Editing a nanobody against a DUF3088 family protein

Target, a DUF3088 family protein or one domain of it: MSDAVRADLFLLKPGFGDPAFPDDVFFDRYSALLEGVLVAFPKLASAIQVHHVDFERPRREVIRLAGENCQTLPRLVLPPGLGSHHATDEFEGRRSVAGATSIVAVLVELYDIPPPHP

Starting nanobody: EVQLVESGGGLVQPGGSLRLSCAASGRTSSIDAMGWFRQAPGKGRELVASIITDTGRRYYPDSVEGRFTISRDNAKRMVYLQMNSLRAEDTAVYYCAADDPEKVDPTFGYWGQGTQVTVSS

Structure prediction before any mutation:
């Protein structure tokens, strides 16, 4: 057995600005949705490390694990050797996927949580 | 997916006006925000107008405020940029852009092909 590599889930910190709308402060509804999934299924904490990331590029923590071309958030980066047809991005031996819909599909498939109600 | 097509660019004299149009098609019901960007030769893309679709809230940088107006016709799935009091420094390729709310990034997720605006006497 040993120190298994956890998946890495990158979420946006709430309370960010966006230069396209400079007078406003936002939260990301889909990062918030995934926070709710983590609360609902606490068993995920042993398999998934959560990172809270600023809005601005470069998102260096994300680049390190998913590559410069895969900085969109929310993003799940799977451990080496683990894959899903929902996670088609690849960088240095790890698969990843952005977007809450695809991320939840991976969690259902690989981490044994119930599917979202249709 | 979302497809964006710009039109209305052209050659105009300083002080003149142009109206750019952006037709959106595809899965447009998920778009929460749209914007216009411009890119002059050798420079980066610059936001010139943005709009939040459900509130109609609009934003402009100082360089164009008072001269440019963004508007939207939801029934026709159109976004417009009215450009008045045009100056030589407004010469650029103008791009329409729309958000992808599931994949958050400082750049918008969908972009049109661009339309050239040239302000010259």
């Amino acid at each position: 057995m040993s120190d298994a590599v956890r998946a890495d889930l990158f979420l946006l910190k709430p309370g960010f600005g966006d230069p396209a709308f400079p007078d406003d402060v936002f939260f990301d509804r889909y990062s918030a949705l995934l926070e709710g999934v983590l609360v609902a299924f606490p068993k995920l904490a042993s398999a998934i490390q959560v990172h809270h990331v600023d809005f601005e590029r470069p998102r260096r923590e994300v680049i390190r694990l998913a590559g410069e071309n895969c900085q969109t958030l929310p993003r799940l980066v799977l451990p080496p050797g683990l894959g899903s047809h929902h996670a088609t991005d690849e960088f240095e031996g790890r698969r990843s996927v952005a977007g809450a819909t695809s991320i939840v599909a991976v969690l259902v498939e690989l981490y044994d949580i119930p599917p979202p109600h249709p | 997916e979302v497809q964006l097509v710009e039109s209305g660019g052209g050659l105009v004299q300083p002080g003149g006006s142009l109206r750019l149009s952006c037709a959106a098609s595809g899965r447009t019901s998920s778009i929460d925000a749209m914007g216009w960007f411009r890119q002059a030769p050798g420079k980066g893309r610059e936001l010139v107008a943005s709009i939040i679709t459900d509130t109609g809230r609009r934003y402009y940088p100082d360089s164009v405020e008072g001269r440019f107006t963004i508007s939207r016709d939801n029934a026709k799935r159109m976004v417009y940029l009215q450009m008045n009091s045009l100056r030589a420094e407004d010469t650029a390729v103008y791009y329409c852009a729309a958000d992808d709310p599931e994949k958050v990034d400082p750049t918008f997720g969908y972009w049109g092909q661009g339309t050239q605006v040239t302000v010259s006497s």

The nanobody's CDR3 reaches across target L12, F55, T72 and two arginines, R57 and R59, to helical residues Y30, A100 and T101. Its CDR2 meets a target loop carrying A20, F21, P22 and D24, while CDR1 contacts target F21 and R29. Residues are numbered sequentially along each chain, without an antibody numbering scheme.

All structures and effects here come from computation, and none is measured by experiment. Each round edits the binder and compares it with the reference, the best design so far, which is initially the starting nanobody.

Round 1 tries D105A+F108N. D105 forms salt bridges with target R57 and R59 and touches T72, while F108 rests on target A20 and F21. The pair is computed to be strongly unfavorable, and no reliable binding pose emerges. Losing the charge pairing, the aromatic packing or both could be responsible.

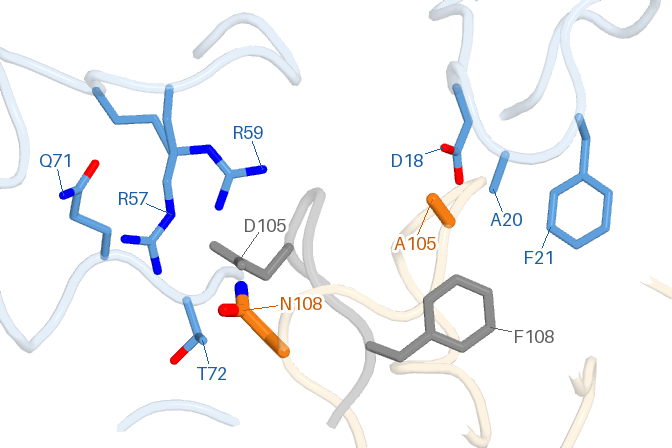
D105A+F108N laid onto the reference pose near target A20, F21, R57 and R59, with old side chains gray, new ones orange and target residues blue. Dashes in these pictures mark polar contacts in a single prediction; the text counts only contacts that most of the models share.

In round 2, Y59H+F108Y changes the rings that lie against target P22 and against target A20 and F21, respectively. The computed effect is unfavorable, with the binder's placement uncertain. Both replacements are aromatic but more polar, which may suit this largely nonpolar stretch poorly.

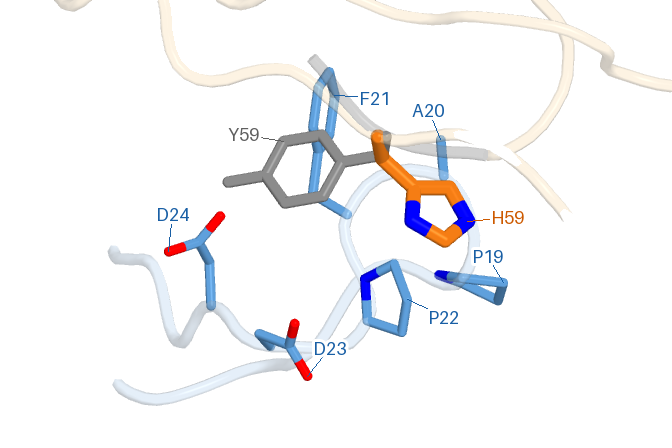
Y59H beside target F21, P22 and D24.

Round 3 is R57F+P106L. Binder R57 pairs with target D24, and P106 sits against target F55 and R57. This is computed to be highly unfavorable and yields no trustworthy complex. Phenylalanine cannot form the salt bridge, and leucine lacks the ring with which proline may hold CDR3 in shape.

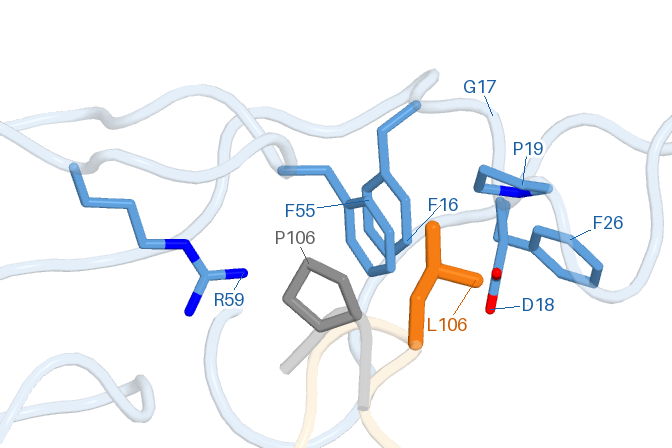
P106L on the reference pose, near target F16, F55 and R59.

Round 4 introduces I52L+E102Y. I52 touches target F21, while E102 lies against target Y30 and hydrogen-bonds to the T101 side chain and the A100 and T101 backbone. A large unfavorable effect is computed, without a dependable pose. Tyrosine probably cannot reproduce the carboxylate's hydrogen bonds, though leucine's different branching may also matter.

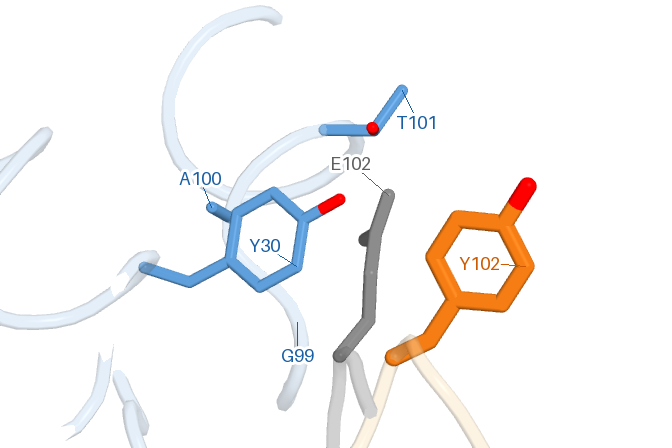
E102Y on the reference pose, among target Y30, A100 and T101.

Round 5 combines S50W+F108Y. Both old residues touch target F21; S50 also hydrogen-bonds to the target A20 backbone, and F108 packs against A20. The combination is computed to be very unfavorable, and the binder finds no clear position. Tryptophan may be too large for a serine's space, although F108Y has now been in two unfavorable pairs.

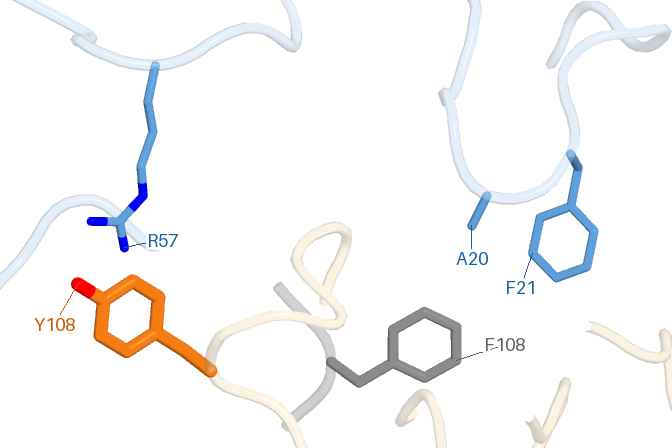
F108Y on the reference pose, with target A20, F21 and R57.

Round 6, S50Q+E102Q, replaces the hydrogen-bond partners of target A20 and of target A100 and T101. The computed outcome is strongly unfavorable, with no convincing pose. Glutamine can hydrogen-bond, but it is longer than serine and lacks glutamate's charge, so staying polar may not be enough.

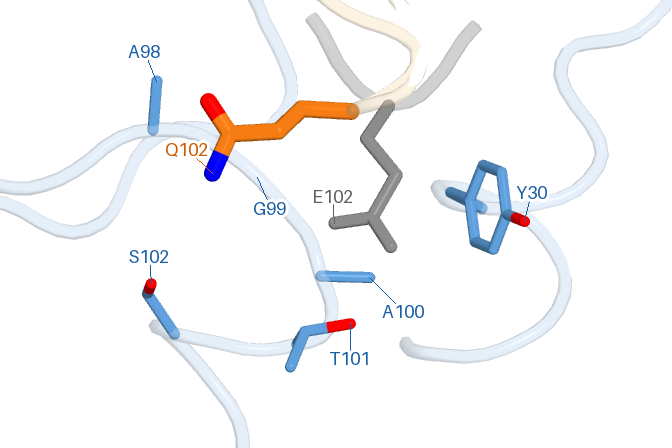
E102Q on the reference pose, near target Y30, A100 and T101.

Round 7 tries D32N+V104G. D32 has a salt bridge with target R29. V104 nestles against target L12, D28 and F55, and its backbone hydrogen-bonds to target R59 and L73. The pair is computed to be favorable, and both edits enter the reference. N32 only grazes target R29 and Y30, as G104 does target D28 and Y30. The binder shifts: L47 gains contact with target P22, Y59 with target D24, and the P101 backbone bonds to target Y30, while E102 loses its packing and its bonds to the target backbone. The new contacts may compensate, but they do not clearly explain the gain.

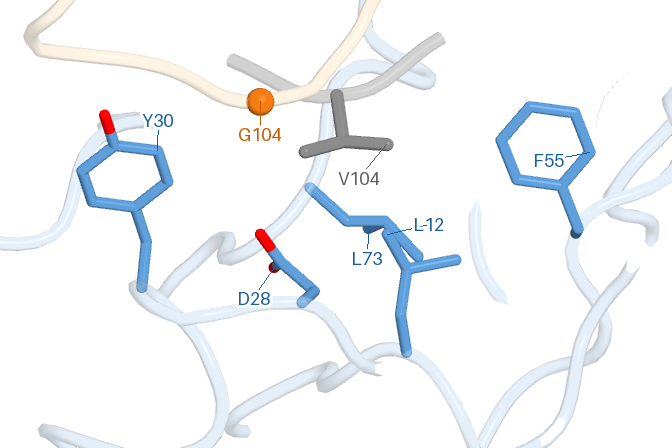
V104G among target L12, D28, Y30 and F55.

Round 8 makes K103V+D105E. In this reference K103 just brushes target Y30, while D105 pairs with both target arginines, touches T72 and bonds to the L73 backbone. The edits are computed to be unfavorable. V103 makes only faint contacts. E105 keeps the salt bridges and reaches target L12 but gives up T72 and L73. N32 gains a bond to target R29, while T107 loses contacts with target D18 and F21. The longer acid may displace its neighbors.

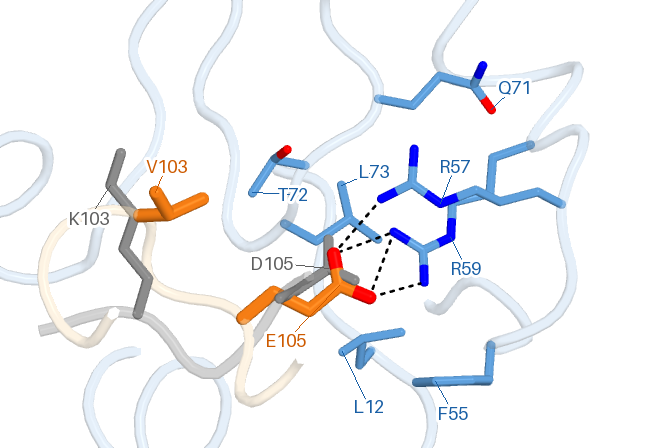
K103V+D105E near target R57, R59, T72 and L73.

Round 9 tests Y59R+D105H. Y59 now covers target F21, P22 and D24 and hydrogen-bonds to D24, and D105 holds the two target arginines. The result is computed to be severely unfavorable, leaving the pose unresolved. Histidine offers the arginines no negative charge, and R59 in the binder may replace tyrosine's flat surface poorly.

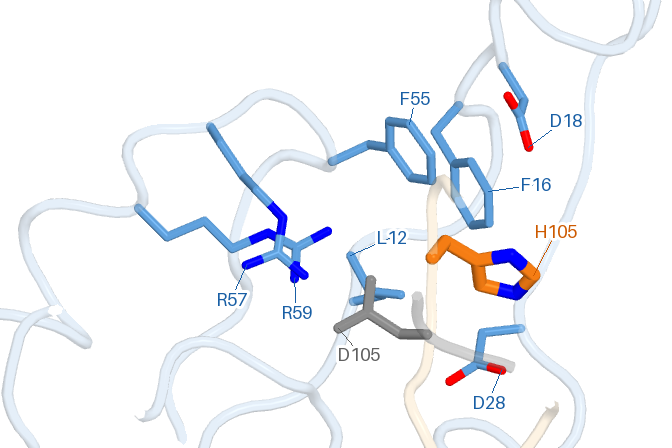
D105H near target F55, R57 and R59.

Round 10 is R58T+K103T. R58 has no consistent target contact, and K103 only skims target Y30. A strongly unfavorable effect is computed, with no reliable pose. Such sparse contacts do not explain it; loop shape or the loss of two positive charges might.

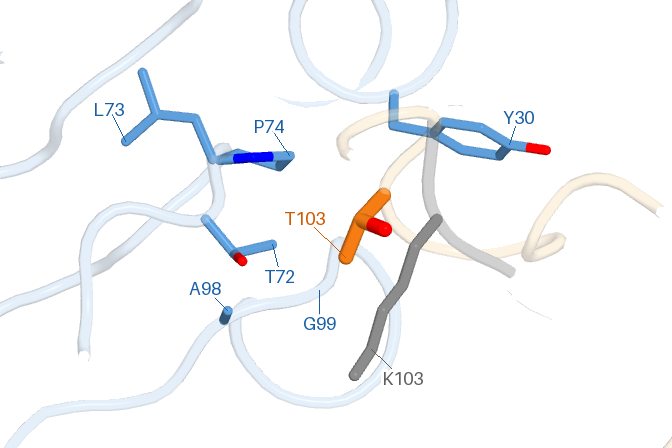
K103T near target Y30, T72 and A98.

Round 11 pairs I52V+D105E, changing a residue packed against target F21 and the acid that engages target R57, R59, T72 and L73. This is computed to be unfavorable. V52 hardly reaches target F21, while E105 retains those partners and adds target L12. The pose moves, N32 bonds to target Y30 as P101 lets go of it, and T107 again loses target D18 and F21. Both D105E variants share that loss, hinting that length matters as well as charge.

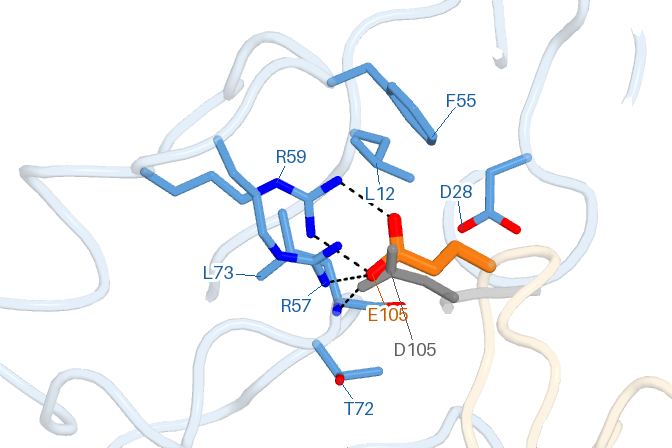
D105E with target L12, R57, R59 and L73.

Round 12 applies R57K+G104V. Binder R57 has its salt bridge with target D24, and G104 lightly touches target D28 and Y30. The computed effect is favorable, and this variant becomes the reference. K57 preserves the salt bridge. V104 recovers its packing on target L12, D28 and F55 and its backbone bonds, and E102 regains target Y30 and the A100 and T101 backbone. That plausibly outweighs the contacts surrendered by L47, P101 and D105, though lysine's share is unknown. Only D32N and R57K now differ from the start.

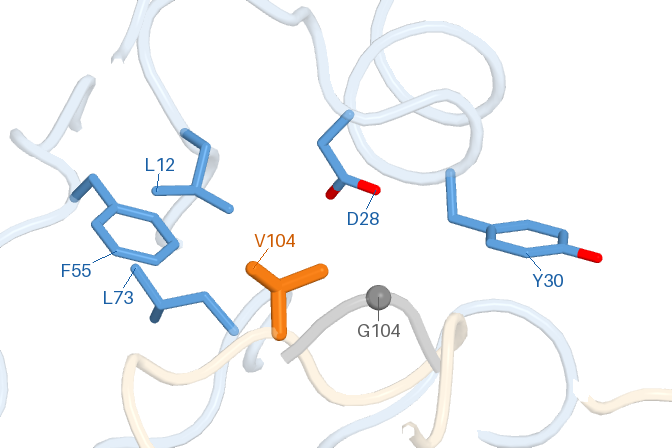
G104V among target L12, D28, F55 and L73.

In round 13 the edits are N32D+V104G. N32 is in slight contact with target R29, and V104 lies against target L12, D28 and F55. They are computed to be unfavorable. D32 restores the salt bridge to target R29, but G104 gives up the packing, and E102 again loses its bonds to the target backbone. Glycine was also part of the gain in round 7, so it may have been merely tolerated there, with N32 supplying the benefit; no variant isolates this.

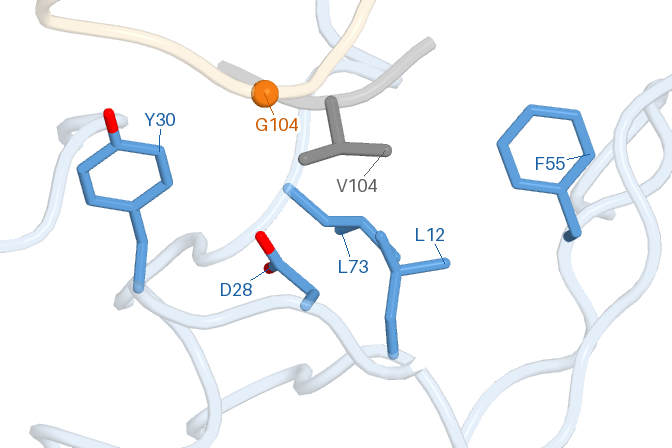
V104G with target L12, Y30, F55 and L73.

Round 14 tries S50V+E102N, at the serine bonded to target A20 and the glutamate bonded to target A100 and T101. The pair is computed to be highly unfavorable, and no firm pose is found. Valine has no hydroxyl, and asparagine is shorter than glutamate and neutral, so both sets of hydrogen bonds are probably at risk.

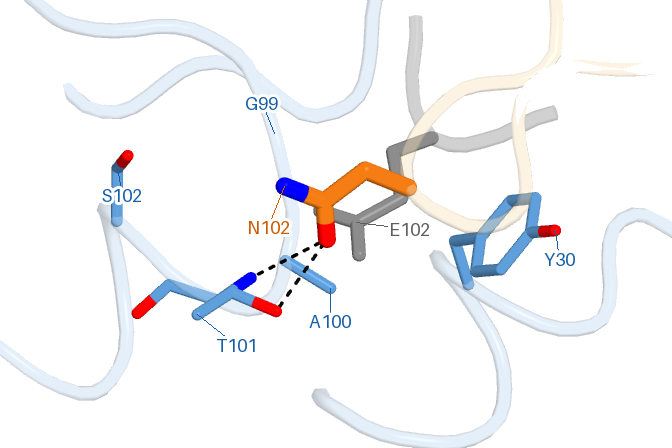
E102N near target Y30, A100 and T101.

Round 15 makes K103R+T107S. K103 now lies against target T72 and A98, while T107 has no persistent target contact. The change is computed to be favorable, and both edits are carried forward. R103 keeps lysine's partners, adds target G99 and hydrogen-bonds to the target A98 backbone. S107 makes no lasting contact, and V104 loses touch with target D28. Arginine's reach and extra hydrogen-bond donors are a plausible explanation, but an indirect effect of serine cannot be excluded.

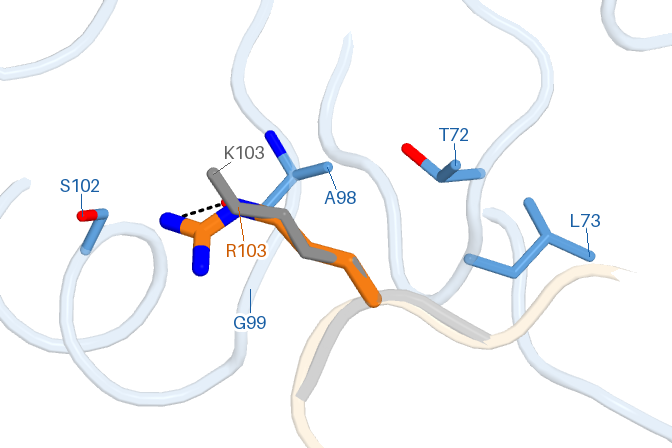
K103R beside target T72, A98 and G99.

Round 16 introduces N32D+Y59N. N32 grazes target R29, and Y59 spans target F21, P22 and D24, with a hydrogen bond to D24. An unfavorable effect is computed. D32 recovers its salt bridge, and N59 touches target P22 and bonds to the A20 backbone but loses F21 and D24. The smaller footprint may be the cost, and once more the salt bridge to target R29 fails to bring a net gain.

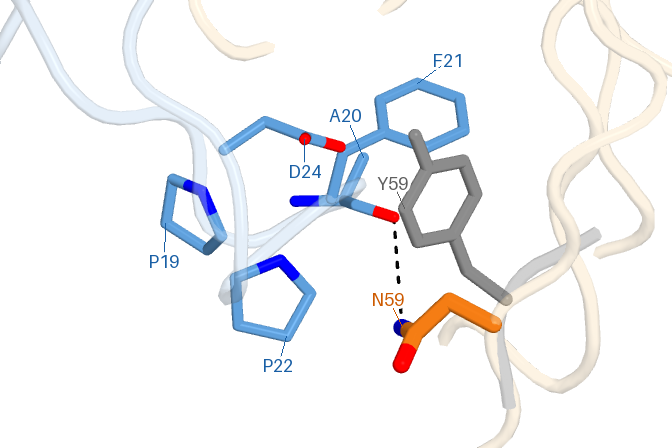
Y59N near target A20, F21, P22 and D24.

Round 17 is Y59W+P106L, replacing the tyrosine over target F21, P22 and D24 and the proline against target F55 and R57. It is computed to be strongly unfavorable, with no credible pose. Tryptophan is bulkier and lacks tyrosine's hydroxyl, but P106L also accompanied a large loss in round 3 and could suffice here.

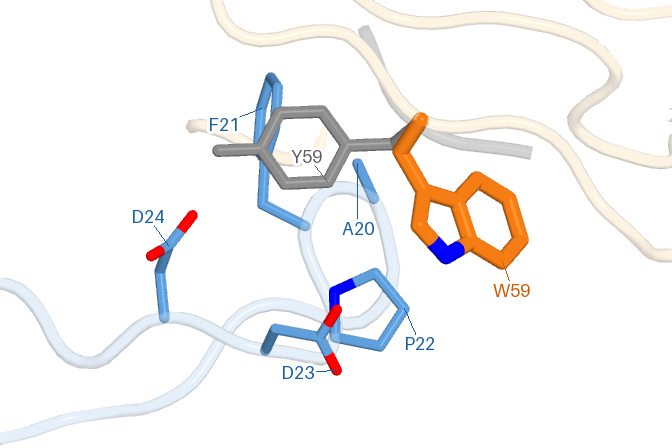
Y59W beside target F21, P22 and D24.

Round 18 tests K57R+V104Q. K57 pairs with target D24, while V104 packs against target L12 and F55 and bonds through its backbone to target R59 and L73. The computed outcome is unfavorable. Binder R57 keeps the salt bridge, but the pose shifts and Q104 moves to target Y30, G99, A100 and T101, taking over backbone bonds that E102 made. P106 gains target L12 and D28, and L47 gains target P22. Glutamine seems to compete for a polar site already served while abandoning valine's contacts.

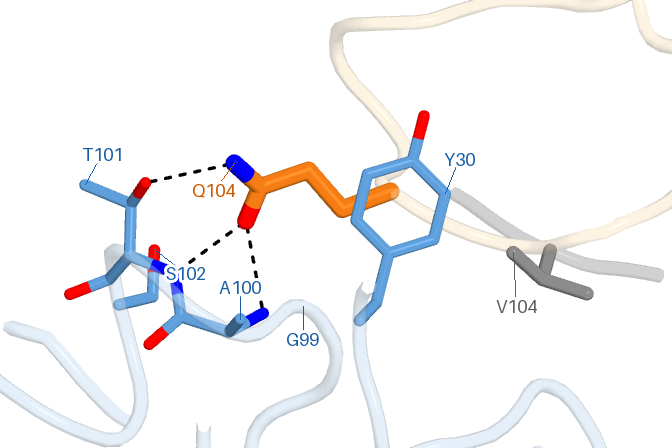
V104Q near target Y30, A100 and T101, with the old binder laid onto the new pose.

The best design is the reference from round 15, carrying D32N+R57K+K103R+T107S. It is computed to be much more favorable than the start, and its interface is predicted with confidence.

Final nanobody: EVQLVESGGGLVQPGGSLRLSCAASGRTSSINAMGWFRQAPGKGRELVASIITDTGKRYYPDSVEGRFTISRDNAKRMVYLQMNSLRAEDTAVYYCAADDPERVDPSFGYWGQGTQVTVSS

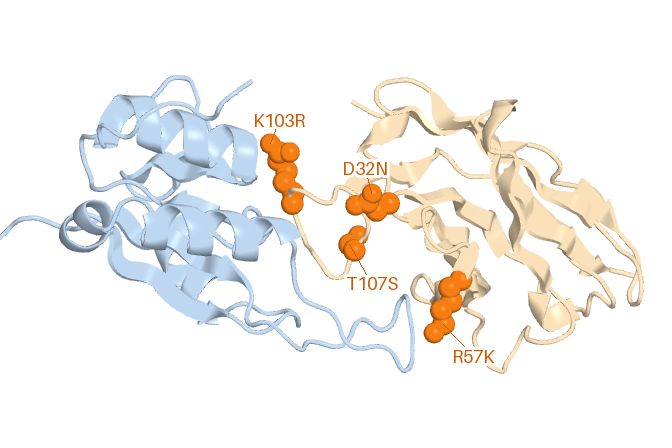
The final complex, with the target pale blue, the binder pale orange and the side chains that differ from the start as orange spheres.

The predictions favor a CDR3 with closely matched side chains, although paired edits make each individual preference an inference. E102 supplies hydrogen bonds to target A100 and T101, and R103 reaches the target A98 backbone. A compact hydrophobic V104 sits against target L12 and F55, a short acidic D105 pairs with target R57 and R59, and P106 rests on target F55.

Against the target loop from A20 to D24, the predictions favor a small hydroxyl-bearing S50, nonpolar A33, L47, I52 and F108, an aromatic Y59 that can also bond to target D24, and a positive charge at binder position 57. Neutral N32 appears in every improved design, so a salt bridge to target R29 seems dispensable. The changes to avoid, on these predictions, are enlarging binder position 50, neutralizing 102 or 105, lengthening 105, putting glutamine at 104, and replacing the rings at 59, 106 and 108.